User: The target is a BppU N-terminal domain-containing protein from a marine sediment metagenome: MANSMQMTVNDTAPSAQATLKAGKPKAAVDIQSATIKFHMTDAAEKLKVNAVANNDQVGDGSDGTKGDVSYDWDPADTDTEGKYKAHWEVTYSDGTIQTFPTPGNNTIIFHGELA

The starting binder is a nanobody, numbered sequentially: QVQLQESGGGLVQAGGSLRLSCAASGSISNIRRMGWYRQAPGKQREFVAISRARGIRYAGSVKGRFTISRDNAKNTVYLQMNSLEPEDTAVYYCNVLTRDDEYWGQGTQVTVSA

Model: All structures and binding outcomes here are computed rather than measured.

User: The first candidate changes the binder's R to G at position 33 (CDR1), R to M at 52 (CDR2) and T to Y at 98 (CDR3). R52 forms salt bridges with target D56 and D72 and hydrogen bonds with N54 and S70; the other two only graze the target. Is predicted binding weaker or stronger?

Model: Weaker, with no reliable pose. Losing R52's charge is a plausible cause, but the edits are not separated. The starting design remains the incumbent.

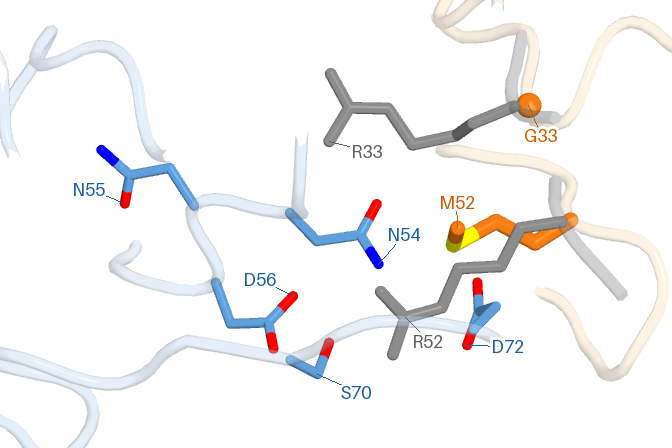
R to M at 52 and R to G at 33, overlaid on the earlier pose near target N54, D56 and D72, with old side chains gray, new ones orange and target residues blue. Only one of the repeated predictions is pictured each time, with dashes for its possible hydrogen bonds; the text counts only contacts that most of the models share.

User: Binder L97, in CDR3, rests against target V52. Predicted gain, loss or no change from L to I at position 97?

Model: Loss, and the pose becomes uncertain. Isoleucine branches closer to the backbone, which may spoil the fit.

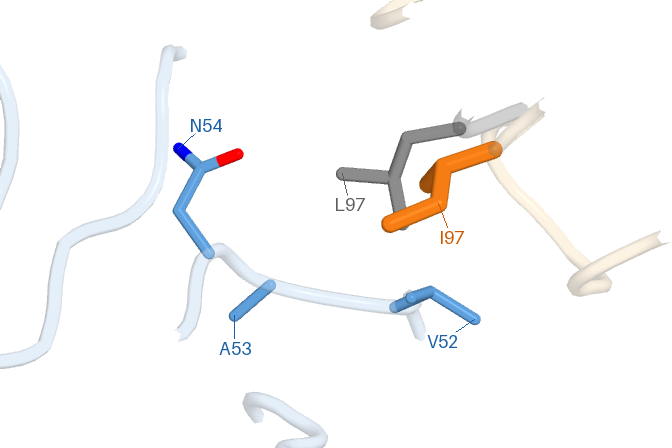
L to I at 97, near target V52 and N54.

User: Binder A59, in CDR2, makes no lasting contact. Does A to S at position 59 improve predicted recognition?

Model: No; recognition is essentially unaffected. Serine's hydroxyl finds no steady target partner, and alanine stays.

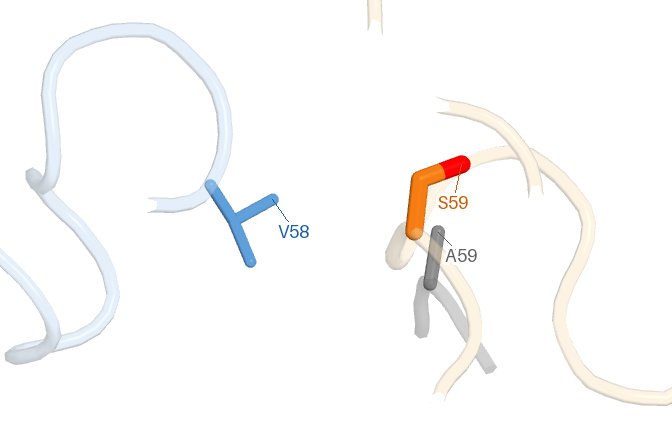
A to S at 59, near target V58.

User: In CDR1, take I to T at position 28, N to S at 30 and R to K at 32. Only R32 holds the target, through Y71, the D72 backbone and a salt bridge with D74. Weaker or stronger in the prediction?

Model: Much stronger, making this the incumbent. K32 gives up target Y71 here, keeps the other bonds and nestles against D72 and D74. T28 and S30 make no steady contact. Lysine may fit this acidic patch better, though this candidate alone cannot assign credit.

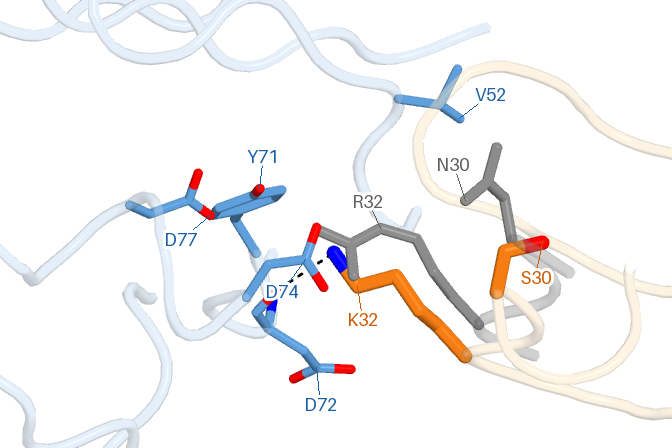
R to K at 32 and N to S at 30, with target Y71, D72 and D74.

User: Binder R33 now hydrogen-bonds to target N54. Computed gain, loss or no change from R to N at position 33?

Model: Loss. Asparagine keeps that bond, but the neighboring K32 stops packing against target D72. Arginine's length or charge may help seat the loop.

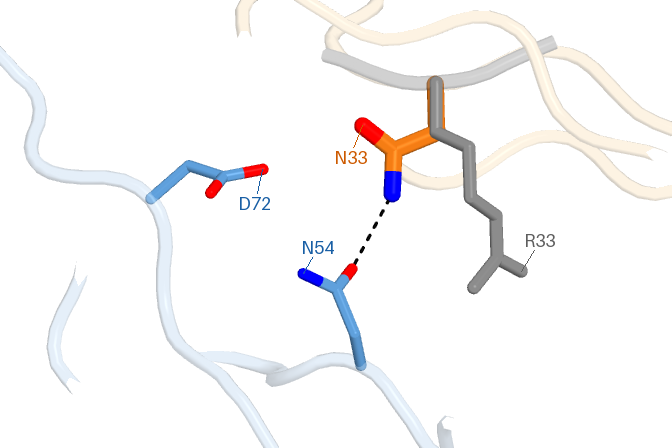
R to N at 33, with target N54 and D72.

User: Binder A59 still has no steady partner. Does A to S at position 59 improve this incumbent's predicted recognition?

Model: No; it is about the same. Serine again makes no lasting contact.

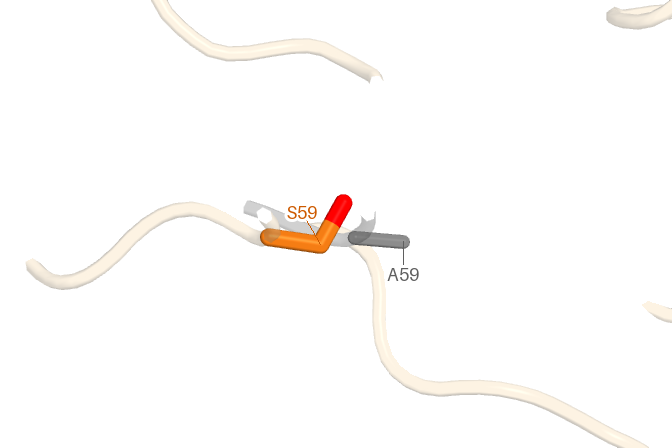
A to S at 59, with no target residue close enough to draw.

User: Binder D100, in CDR3, brushes target N50 and V52. Is modelled binding weaker or stronger with D to E at position 100?

Model: Neither, so D100 stays. Glutamate keeps the charge and only brushes V52, so its extra length seems to matter little.

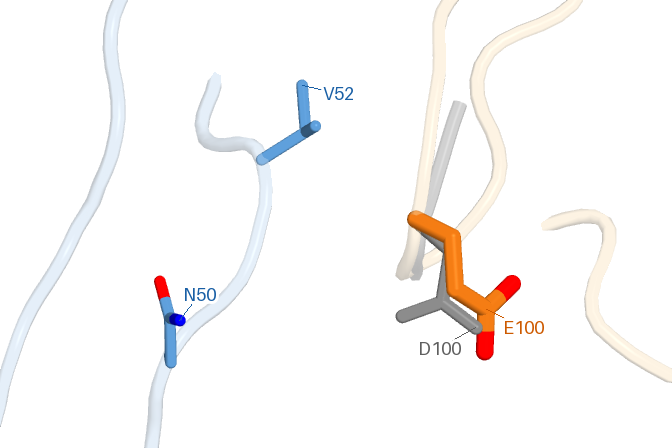
D to E at 100, near target N50 and V52.

User: Take R to P at position 52, D to E at 100 and D to G at 101. Binder R52 bridges target D56 and D72, while both aspartates skim V52. Predicted gain, loss or no change?

Model: A large loss. P52 holds nothing steadily, and E100 and G101 still skim V52. Binder R33 gains a salt bridge to target D56, and R33 and L97 pack against N54, without making up the difference. Since E100 alone is neutral, proline is the likely cause, though G101 may contribute.

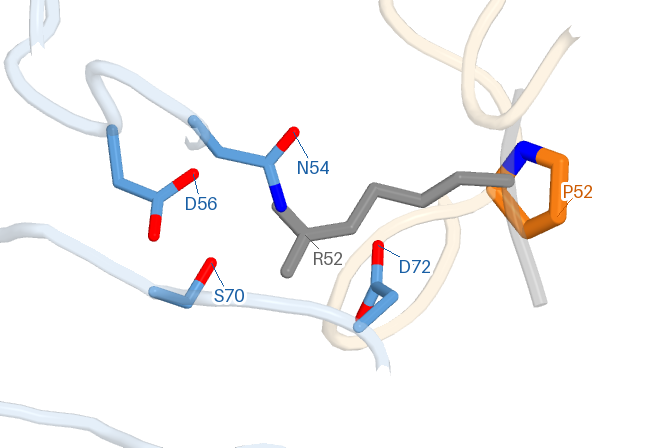
R to P at 52, with target N54, D56, S70 and D72.

User: Binder R57, in CDR2, binds target D56 by a salt bridge and a hydrogen bond to its backbone. Does R to F at position 57 improve predicted recognition?

Model: No, recognition worsens sharply. Phenylalanine makes no steady contact, and its uncharged ring cannot replace either bond.

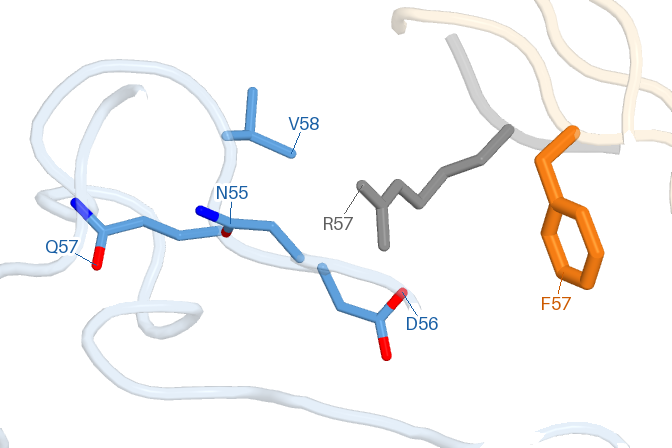
R to F at 57, near target D56 and V58.

User: Binder E102, in CDR3, has no stable target contact. Is predicted binding weaker or stronger with E to I at position 102?

Model: Stronger, and this becomes the incumbent. I102 packs against target V52, and binder L97 now reaches N54 too. A nonpolar side chain probably suits the valine better than a carboxylate does.

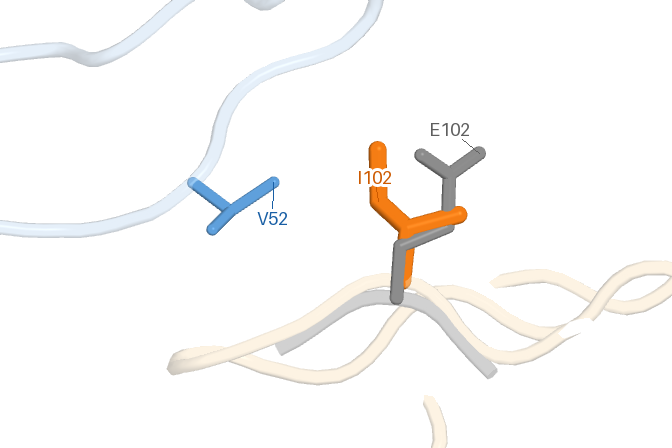
E to I at 102, beside target V52.

User: Binder I56, in CDR2, makes no persistent contact. Computed gain, loss or no change from I to T at position 56?

Model: No real change. Threonine does not engage the target either, so isoleucine stays.

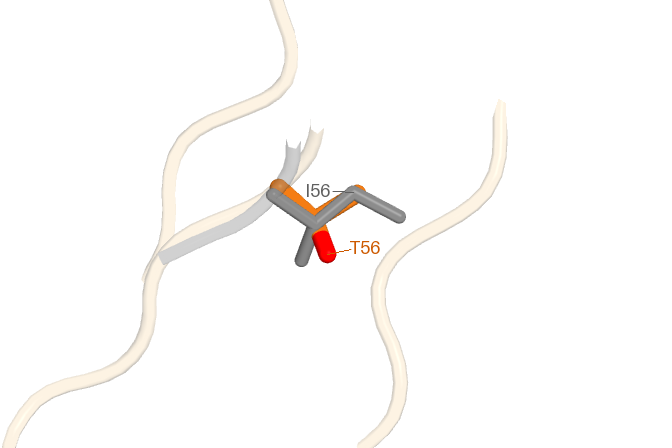
I to T at 56, with no target residue close enough to draw.

User: Binder R54, in CDR2, hydrogen-bonds to target Q17. Does R to T at position 54 improve predicted recognition?

Model: Yes, recognition improves, giving a new incumbent. T54 only grazes target S15 and D72, and binder R52 stops packing against N54, so the contacts do not explain the gain. Perhaps a small side chain is easier to accommodate beside R52.

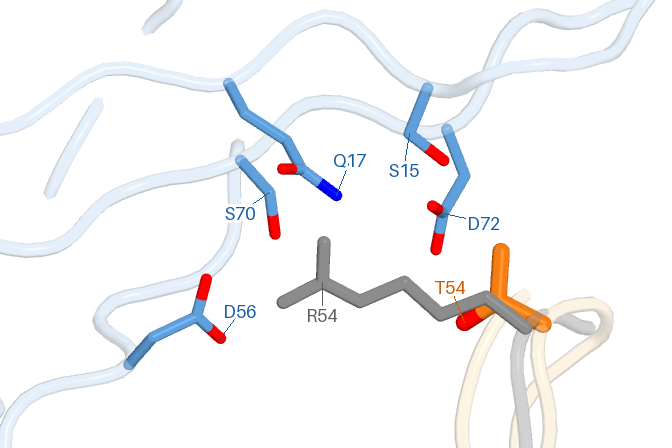
R to T at 54, near target S15, Q17 and D72.

User: Binder L97 lies against target V52 and N54. Is modelled binding weaker or stronger with L to F at position 97?

Model: Much weaker. F97 keeps V52 but loses N54, and binder K32 loses a hydrogen bond it makes to target Y71 in the incumbent. With isoleucine also worse, the site seems to need leucine's shape as well as its nonpolar character.

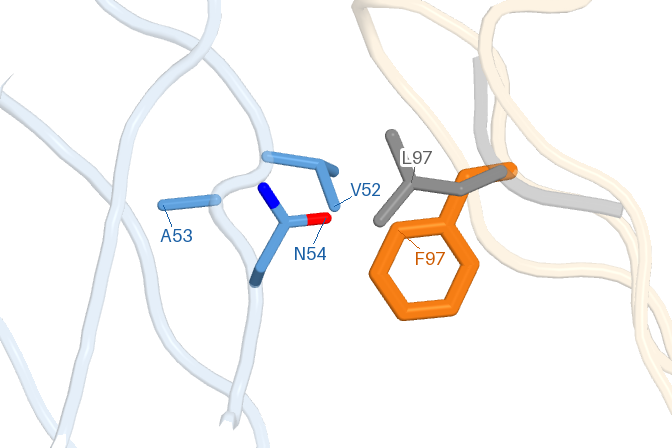
L to F at 97, near target V52 and N54.

User: Binder R99, in CDR3, packs against target A51, pairs backbones with V52, hydrogen-bonds to Y71 and forms salt bridges with D74 and D77. Predicted gain, loss or no change from R to K at position 99?

Model: A large loss. Lysine keeps all those contacts, so they offer no explanation. Arginine's broad guanidinium group may hold the two aspartates with better geometry.

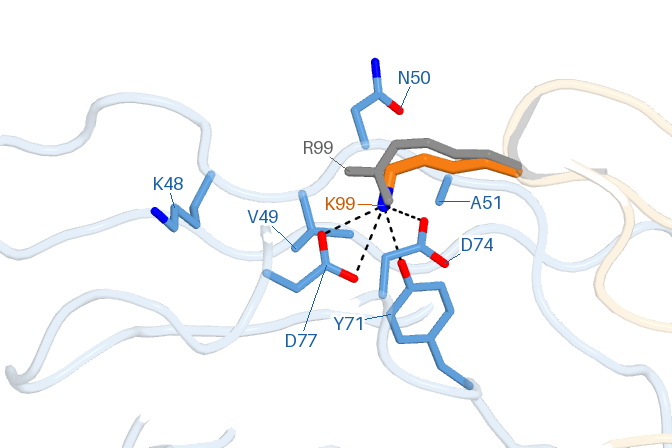
R to K at 99, with target A51, Y71, D74 and D77.

User: Binder K32 hydrogen-bonds to target Y71 and the D72 backbone, packs against D72 and D74, and forms a salt bridge with D74. Does K to R at position 32 improve predicted recognition?

Model: No, recognition worsens greatly. Arginine keeps the polar bonds but leans on Y71 instead of the aspartates. This single reversal suggests that lysine's slimmer tip fits better and drives much of the earlier CDR1 gain.

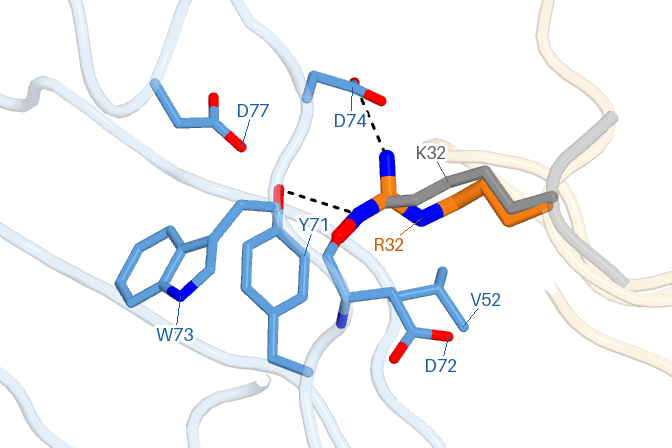
K to R at 32, with target Y71, D72 and D74.

User: Binder R99 still links target A51, V52, Y71, D74 and D77. Is predicted binding weaker or stronger with R to Q at position 99?

Model: Much weaker, with no dependable pose. Neutral glutamine cannot form salt bridges. Taken with the lysine result, both arginine's charge and its shape appear to matter.

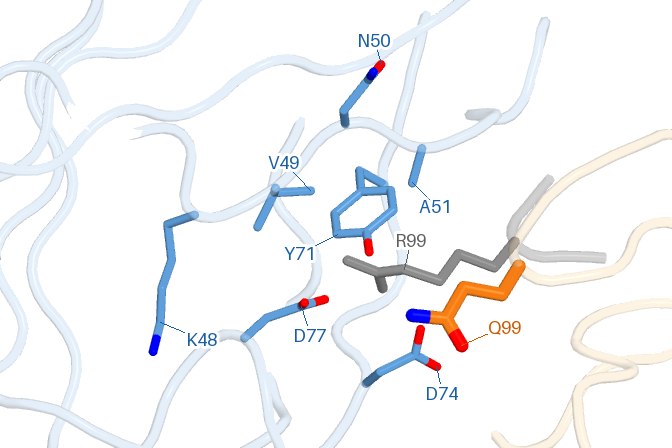
R to Q at 99, overlaid on the earlier pose near target Y71, D74 and D77.

User: Binder D100 lightly touches target V52. Computed gain, loss or no change from D to T at position 100?

Model: Loss. Threonine touches V52 just as lightly, but binder L97 loses its packing against N54. Since glutamate is tolerated, removing the charge or adding a branch near the backbone may shift CDR3.

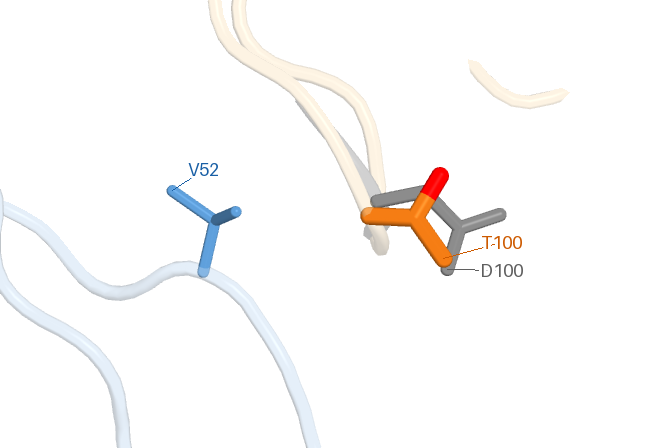
D to T at 100, near target V52.

User: Which design is best overall, and what does this target want from a binder?

Model: The best carries I to T at 28, N to S at 30, R to K at 32, R to T at 54 and E to I at 102: QVQLQESGGGLVQAGGSLRLSCAASGSTSSIKRMGWYRQAPGKQREFVAISRATGIRYAGSVKGRFTISRDNAKNTVYLQMNSLEPEDTAVYYCNVLTRDDIYWGQGTQVTVSA

Its predicted binding is far better than the starting design's, with a moderately confident interface.

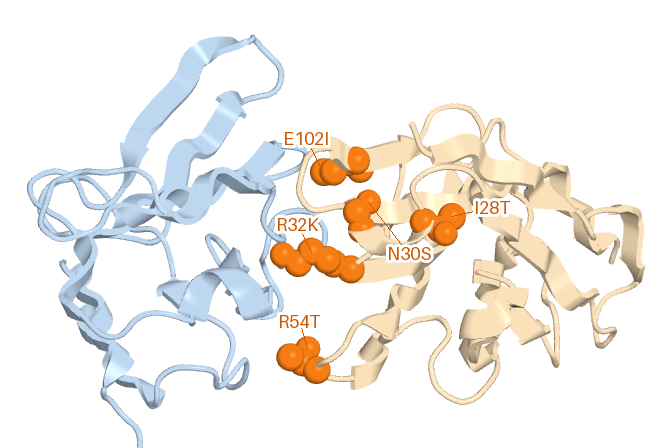
The final complex, target pale blue and binder pale orange, with changed side chains as orange spheres.

The predictions favor specific positive side chains against the target's aspartates: lysine at binder position 32 for D72 and D74, arginine at 99 for D74 and D77, arginine at 57 for D56, and probably arginine at 52 for D56 and D72. Binder R33, facing target N54, is also worth keeping.

They favor nonpolar cover for target V52, from leucine at 97 and isoleucine at 102, along with threonine over arginine at 54 and an acidic residue at 100. Binder positions 56 and 59 tolerate the small polar residues tried. Framework Q44 and F47 meet target Q32 and V58 but remain untested.

The edits to avoid, by these predictions, are removing the charges that pair with the aspartates, exchanging lysine and arginine at 32 or 99, and putting isoleucine or an aromatic ring at 97.